Reshaping a minibinder against the protease Prp

The binder covers a largely helical surface on the ribosomal processing cysteine protease Prp from Sediminispirochaeta. Two target helices supply a mix of greasy and charged side chains, with loops at the rim. The binder is a small helical protein of 68 residues.

Target sequence: MVTVVVSLDEAGIVREMTAEGHALGFAKGENPVCAAVTVLVRTYLRWIEIGGIESVEGEAPKSGVLYASVGKPCRERESLFQGASQFLLTGLSDLHETFPRQCSLRVKRFKE

Starting binder: RAFPEDALRSPENRRIAVKVVVKMYKRHPGQEELLRAYLRFLASFGATEEIRSVLRESGLPEFLRFLQ

Modelled complex:
């Protein structure tokens, strides 16, 4: 099971993400859930960094773990990052729907 | 790397990731720049043929020129 936890602030912007575990029934390096989560999370982080928001990618304590947090955008960029956050959540939700036994998605509130 | 990128070496896994990204765009069709950003990232892992195939079958041929 790959467990993805996403924390949203009150503006609907993804401020914190964790992903850990591995999908059952796949060989190492052939895990489609891990591949998709990597693409979704890392592209969002790159998009945020280009937008001038500081992001921090935490170190993994073991293989198959990812931590990330991002700062709050300025007012002029808020709707852009709201759109990026909705786009990301759609992809993670679709991944959970496609692989319900291999992917768990939890959405919670980000606390400042 | 904290999360295994080895899974992106598989053409089948790349195609699955591309399909997820295209479906994200179809649910948010105003987000062309985000689609391009996700496709750029996938292309950096060598997913160009998977991207072309999925874009064509998904009715989005206008994005093929972006991949060069």
């Amino acid at each position: 099971m790959v467990t993805v936890v996403v924390s949203l602030d009150e503006a609907g912007i993804v401020r914190e993400m964790t992903a850990e575990g591995h999908a059952l029934g796949f060989a190492k390096g052939e895990n489609p859930v891990c591949a998709a989560v990597t693409v979704l999370v890392r592209t969002y982080l790159r998009w945020i960094e280009i937008g001038g928001i500081e992001s921090v990618e935490g170190e993994a304590p073991k293989s198959g773990v990812l931590y990330a947090s991002v700062g709050k955008p300025c007012r002029e960029r808020e709707s852009l990052f709201q759109g990026a956050s909705q786009f990301l959540l759609t992809g993670l939700s679709d991944l959970h729907e496609t692989f319900p036994r291999q992917c768990s998605l939890r959405v919670k509130r980000f606390k400042e | 790397r904290a999360f295994p990128e080895d899974a992106l070496r598989s053409p089948e896994n790349r195609r699955i990731a591309v399909k997820v990204v295209v479906k994200m765009y179809k649910r948010h069709p105003g987000q062309e720049e985000l689609l391009r950003a996700y496709l750029r990232f996938l292309a950096s892992f060598g997913a160009t043929e998977e991207i072309r195939s999925v874009l064509r079958e998904s009715g989005l041929p206008e994005f093929l020129r972006f991949l060069q």

All the structures and binding effects described here are computed, and none has been measured. Each variant adds mutations to the running best, initially the starting binder, and is compared with it. Mutations are always in the binder, and the residues they touch are always the target's.

1. A7→F and N13→F put aromatic rings in the binder's first and second helices, where A7 rests on the target's A35 and N13 on its P32. Predicted affinity decreases sharply. No reliable bound structure emerges, possibly because one or both rings are too bulky for this edge.

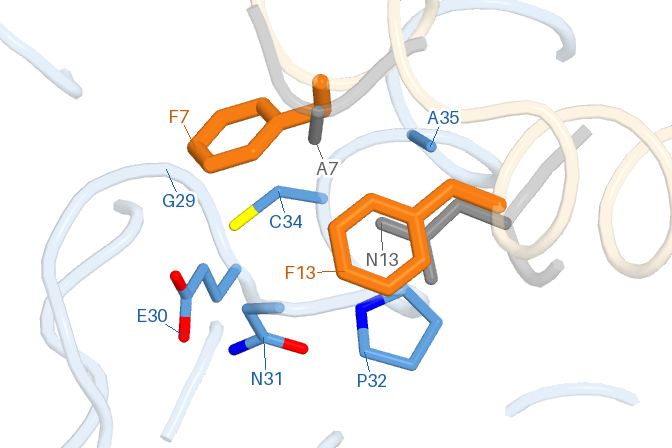
A7→F and N13→F near the target's P32, C34 and A35, with old side chains gray, new ones orange and target residues blue. The close-ups each come from a single predicted structure, whose polar contacts are dashed; the text goes by what most predictions agree on, which may be fewer bonds.

2. A17→E and M24→D add acids to the second helix. A17 grazes the target's A36 and V39, while M24 lies against L40, F87, T90 and G91. The result is a large decrease in predicted affinity. The model cannot place this binder with confidence, plausibly because burying charge against a mostly nonpolar surface is costly.

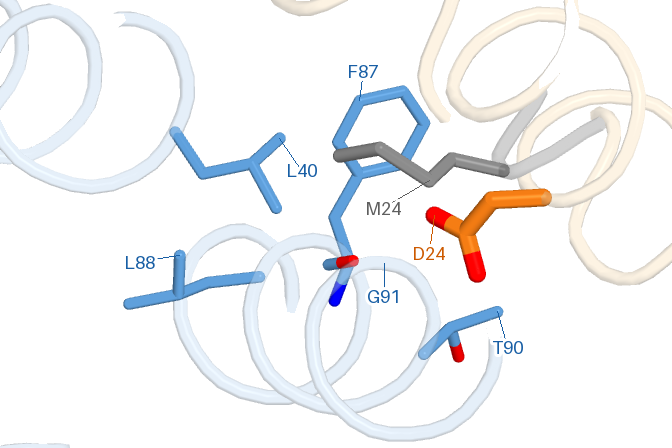
M24→D, laid onto the earlier design's pose, beside the target's L40, F87, T90 and G91.

3. M24→A trims that same methionine, and E50→Q removes a fourth-helix charge that has no steady target contact. Predicted affinity increases, and this becomes the running best. A24 keeps only the target's F87 and T90, but the binder's A17 now settles on A36 and its V21 on F87. The shorter side chain may let the helix sit closer, though Q50 could contribute without touching the target.

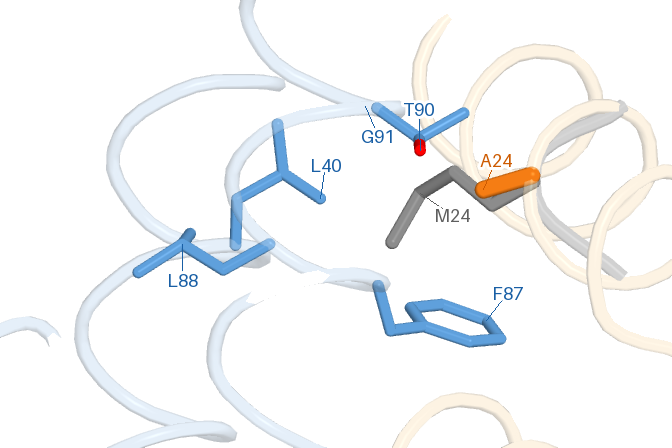
M24→A among the target's L40, F87, T90 and G91.

4. A24→Q and Y25→I alter neighbors that both touch the target's F87, with A24 also meeting T90. Predicted affinity decreases. Q24 forms hydrogen bonds to T90, D94 and the backbone of G91, but I25 has no steady contact, and the binder's V21 and Q31 lose F87 too. The new polar bonds apparently cannot repay the lost packing.

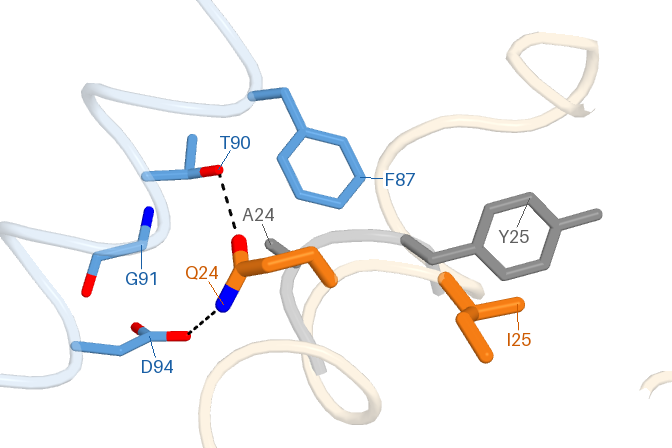
A24→Q and Y25→I with the target's F87, T90, G91 and D94.

5. V21→T and L42→K make two greasy positions polar: V21 touches the target's F87, and L42, in the third helix, touches V39. Predicted affinity decreases steeply, and the binder's placement becomes uncertain. A hydroxyl or a charge here could disturb either the interface or the binder's own fold.

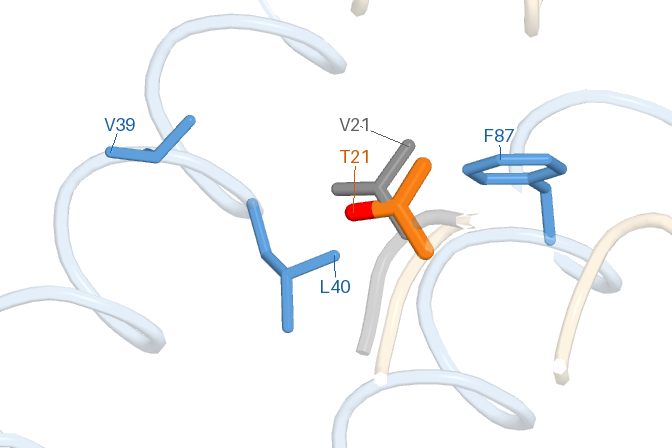
V21→T near the target's V39, L40 and F87.

6. A17→L enlarges the residue on the target's A36, while L34→A shrinks a third-helix residue lying against W47, A84 and F87. A large decrease in predicted affinity follows. L17 adds A35, but A34 no longer reaches A84, and the binder's H28 leaves F87. Crowding at one site and a cavity at the other are both plausible causes.

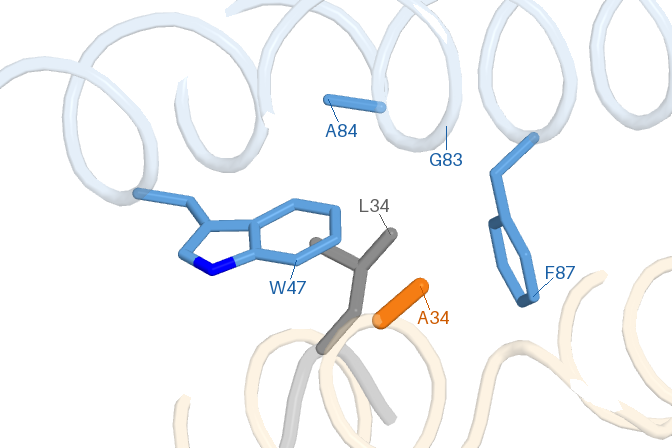
L34→A beside the target's W47, A84 and F87.

7. K23→N replaces the lysine against the target's D94. H28→S replaces a loop histidine that touches Q86 and F87 and hydrogen-bonds to T90. Together they decrease predicted affinity. Both shorter side chains only brush the target, so the likely cost is the lost hydrogen bond, packing and positive charge beside an acid.

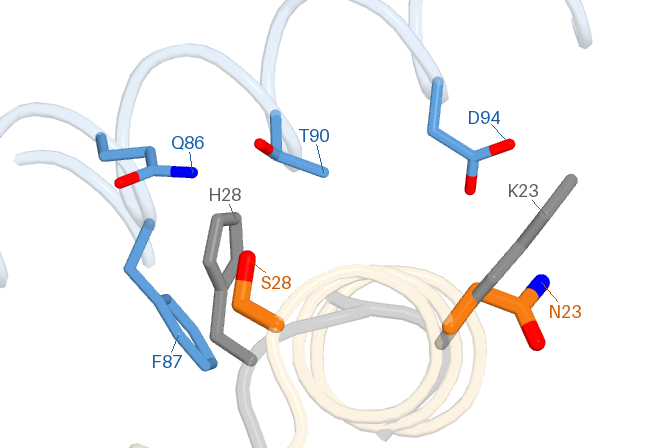
K23→N and H28→S with the target's Q86, F87, T90 and D94.

8. N13→E and Y25→E put acids at positions touching the target's P32 and F87, respectively. Predicted affinity decreases greatly. E13 hydrogen-bonds to the backbone of N31 but also lies against E30, another acid. E25 stays on F87, while the binder's H28 and Q31 lose it. Charge repulsion and poorer cover for that ring may both matter.

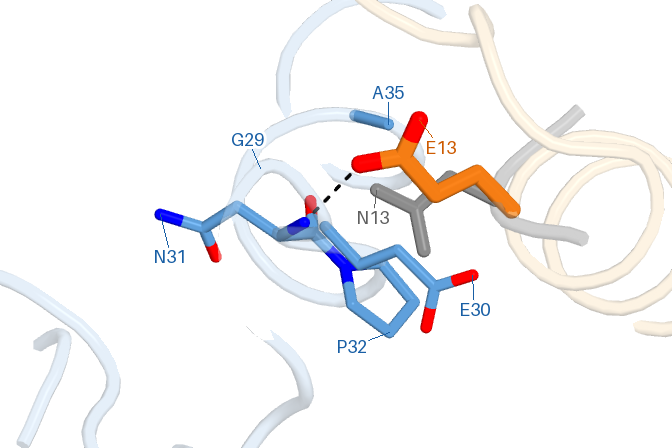
N13→E beside the target's E30, N31 and P32.

9. P4→F replaces a first-helix proline that now just skims the target's T38, and A24→M restores the methionine over F87 and T90. Predicted affinity is about the same. F4 reaches A19, C34, T38 and L66, and M24 regains L40 and G91, but the binder's A17 and V21 lose the contacts they gained in variant 3. Gains and losses may cancel.

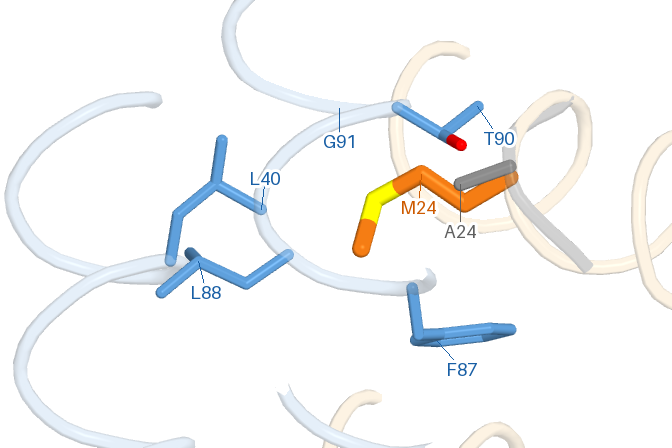
A24→M among the target's L40, F87, T90 and G91.

10. L8→I changes the residue on the target's A35 and V39, and A24→V the one on F87 and T90. Predicted affinity shows a large decrease. I8 loses V39, and although V24 keeps its partners, the binder's V20 loses L40 and G91 and its V21 loses F87. Both new side chains branch next to the backbone, which may fit these helical positions poorly.

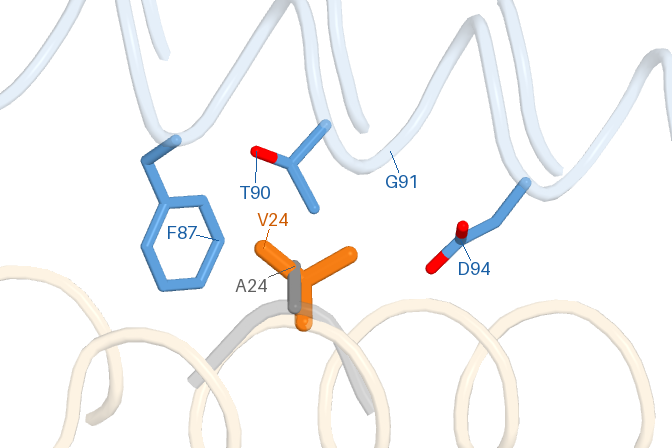
A24→V near the target's F87, T90 and G91.

11. L8→F tries a ring against the target's A35 and V39, while Q31→E charges a loop residue touching G83 and F87. There is little change in predicted affinity. F8 keeps both partners and adds T38, and E31 keeps the glutamine's contacts. Position 8 seems to have room for a ring, and position 31 may be exposed enough for a charge.

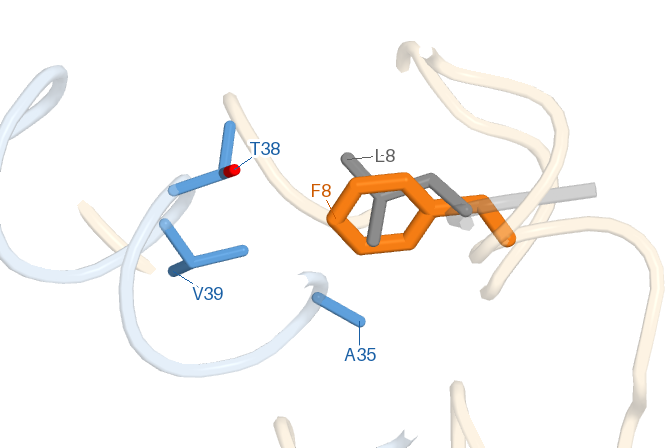
L8→F against the target's A35, T38 and V39.

12. N13→H and A17→E enlarge the residues on the target's P32 and A36. Predicted affinity decreases heavily. H13 hydrogen-bonds to the backbone of E30 and E17 reaches A35, but the binder's A7 loses C34 and A35, and its L8 loses A35. Extra bulk may be nudging the first helix away.

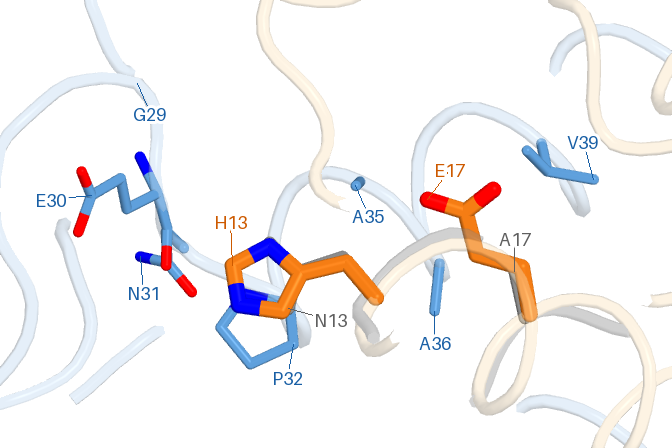
N13→H and A17→E near the target's E30, P32, A35 and A36.

13. Q31→M changes the loop residue on the target's G83 and F87. F41→Y adds a hydroxyl to a third-helix ring lying on V39, R42 and R46. Predicted affinity holds roughly steady. M31 adds A84, while Y41 keeps V39 and trades the arginines for T43, which looks like an even exchange.

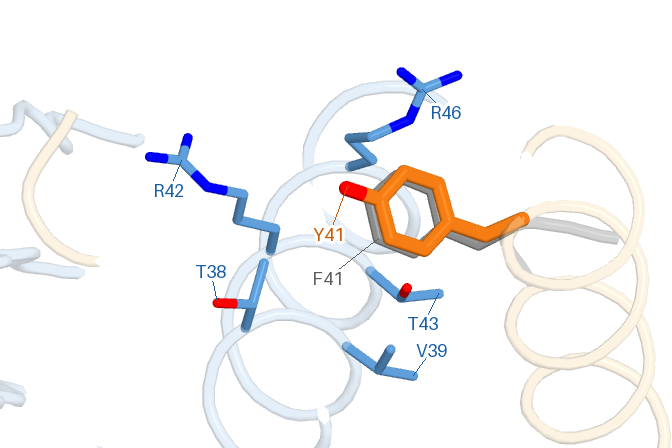
F41→Y with the target's V39, R42, T43 and R46.

14. P4→Q replaces the proline skimming the target's T38, and L42→W enlarges the leucine on V39. The pair brings a steep decrease in predicted affinity. Q4 touches C34 and W42 stays on V39, but the binder's L8 and F41 both lose V39. The tryptophan may be crowding out its neighbors.

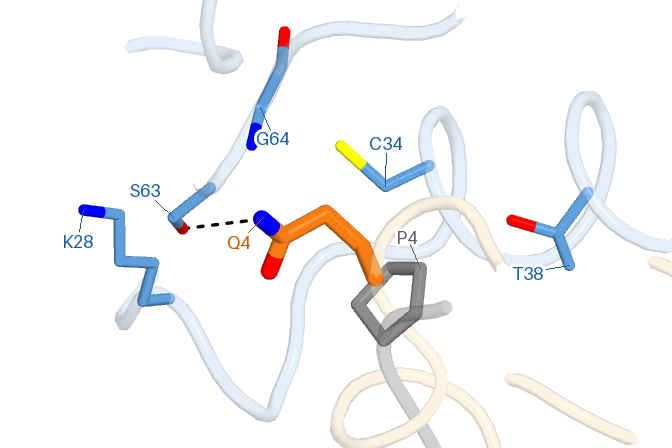
P4→Q near the target's C34 and T38.

15. Q31→Y puts a ring by the target's G83 and F87. Y38→Q removes a third-helix ring that contacts V39, L40, T43 and F87 and hydrogen-bonds to the backbone of L40. Predicted affinity barely moves. Q38 keeps only T43 and F87, while Y31 spreads onto W47, L80 and A84 and forms backbone hydrogen bonds. One tyrosine may be compensating for the other.

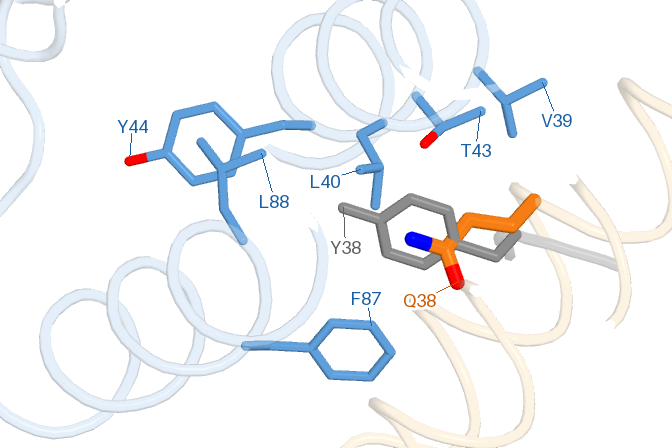
Y38→Q among the target's V39, L40, T43 and F87.

16. S10→I replaces a loop serine that grazes the target's G29, and V21→I lengthens the valine on F87. Predicted affinity decreases. I10 meets E30 and I21 keeps F87, but the binder's A7, I16 and A17 lose C34, P32 and A36, respectively. Either larger side chain could be shifting the fit.

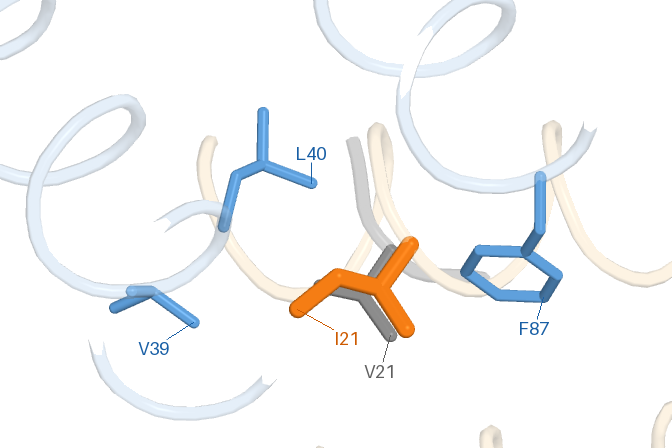
V21→I near the target's V39, L40 and F87.

17. P4→H again replaces the proline near the target's T38, and R40→D reverses a third-helix charge with no steady target contact. Predicted affinity increases, making this the running best. H4 rests on C34, while D40 makes no lasting contact. Since Q4 also reached C34 in variant 14, the contacts alone do not settle which mutation is responsible.

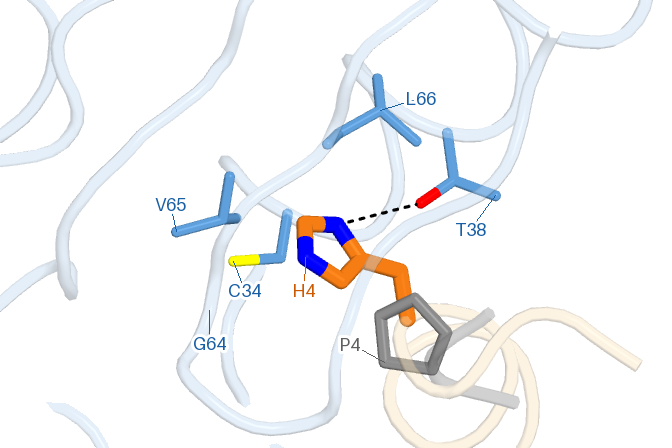
P4→H beside the target's C34, T38 and G64.

18. S10→N changes the serine near the target's G29, and I16→V shortens a second-helix residue on P32 and F99. Predicted affinity is essentially unchanged. V16 keeps both partners, and the binder's N10 and N13 gain hydrogen bonds to the backbone of the target's loop. Such exposed bonds may do little more than replace bonds to water.

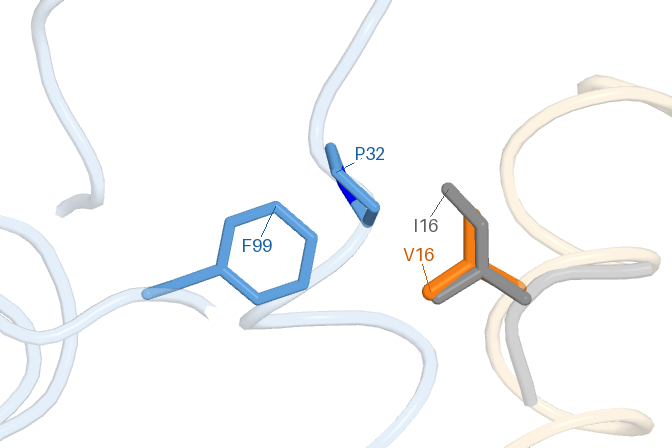
I16→V against the target's P32 and F99.

The best design overall is variant 17, which carries P4→H, M24→A, R40→D and E50→Q. It has higher predicted affinity than the start and a confidently modelled interface.

Final binder: RAFHEDALRSPENRRIAVKVVVKAYKRHPGQEELLRAYLDFLASFGATEQIRSVLRESGLPEFLRFLQ

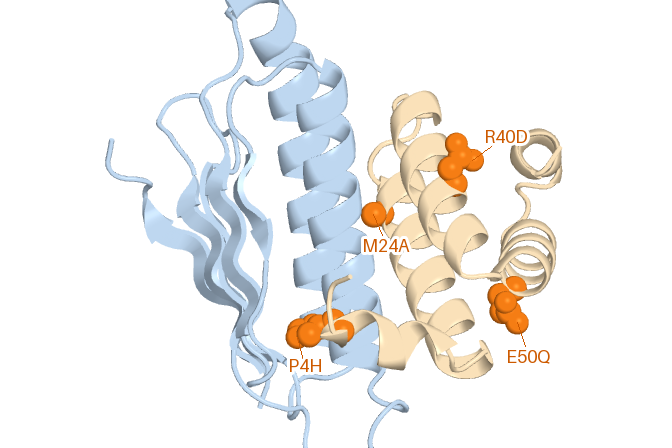
The final complex, with the target pale blue, the binder pale orange and the side chains that differ from the start as orange spheres.

What does this target want? The predictions favor close, mostly nonpolar cover for its F87 and V39. The binder's V21, A24, Y25, H28, L34 and Y38 gather around F87, while its L8, Y38, F41 and L42 cover V39. At the edge, they favor keeping K23 by the target's D94 and H28 bonded to its T90.

Size seems to matter as much as greasiness. The predictions favor alanine at binder positions 7 and 17, asparagine at 13, valine at 21 and leucine at 34 and 42. Alanine at 24 and histidine at 4 belong to the best design, though methionine and phenylalanine there held level as a pair. Position 31 accepts varied side chains, and phenylalanine at 8, valine at 16 and tyrosine at 41 appear tolerated.

The changes to avoid are extra bulk near the target's P32, A35 and A36, acids at binder positions 13, 17, 24 and 25, and a charge or large ring at 42. Every mutation came with a partner, so these preferences are inferences. Across the variants, new hydrogen bonds do not reliably increase predicted affinity, and the predictions favor preserving the packing already in place.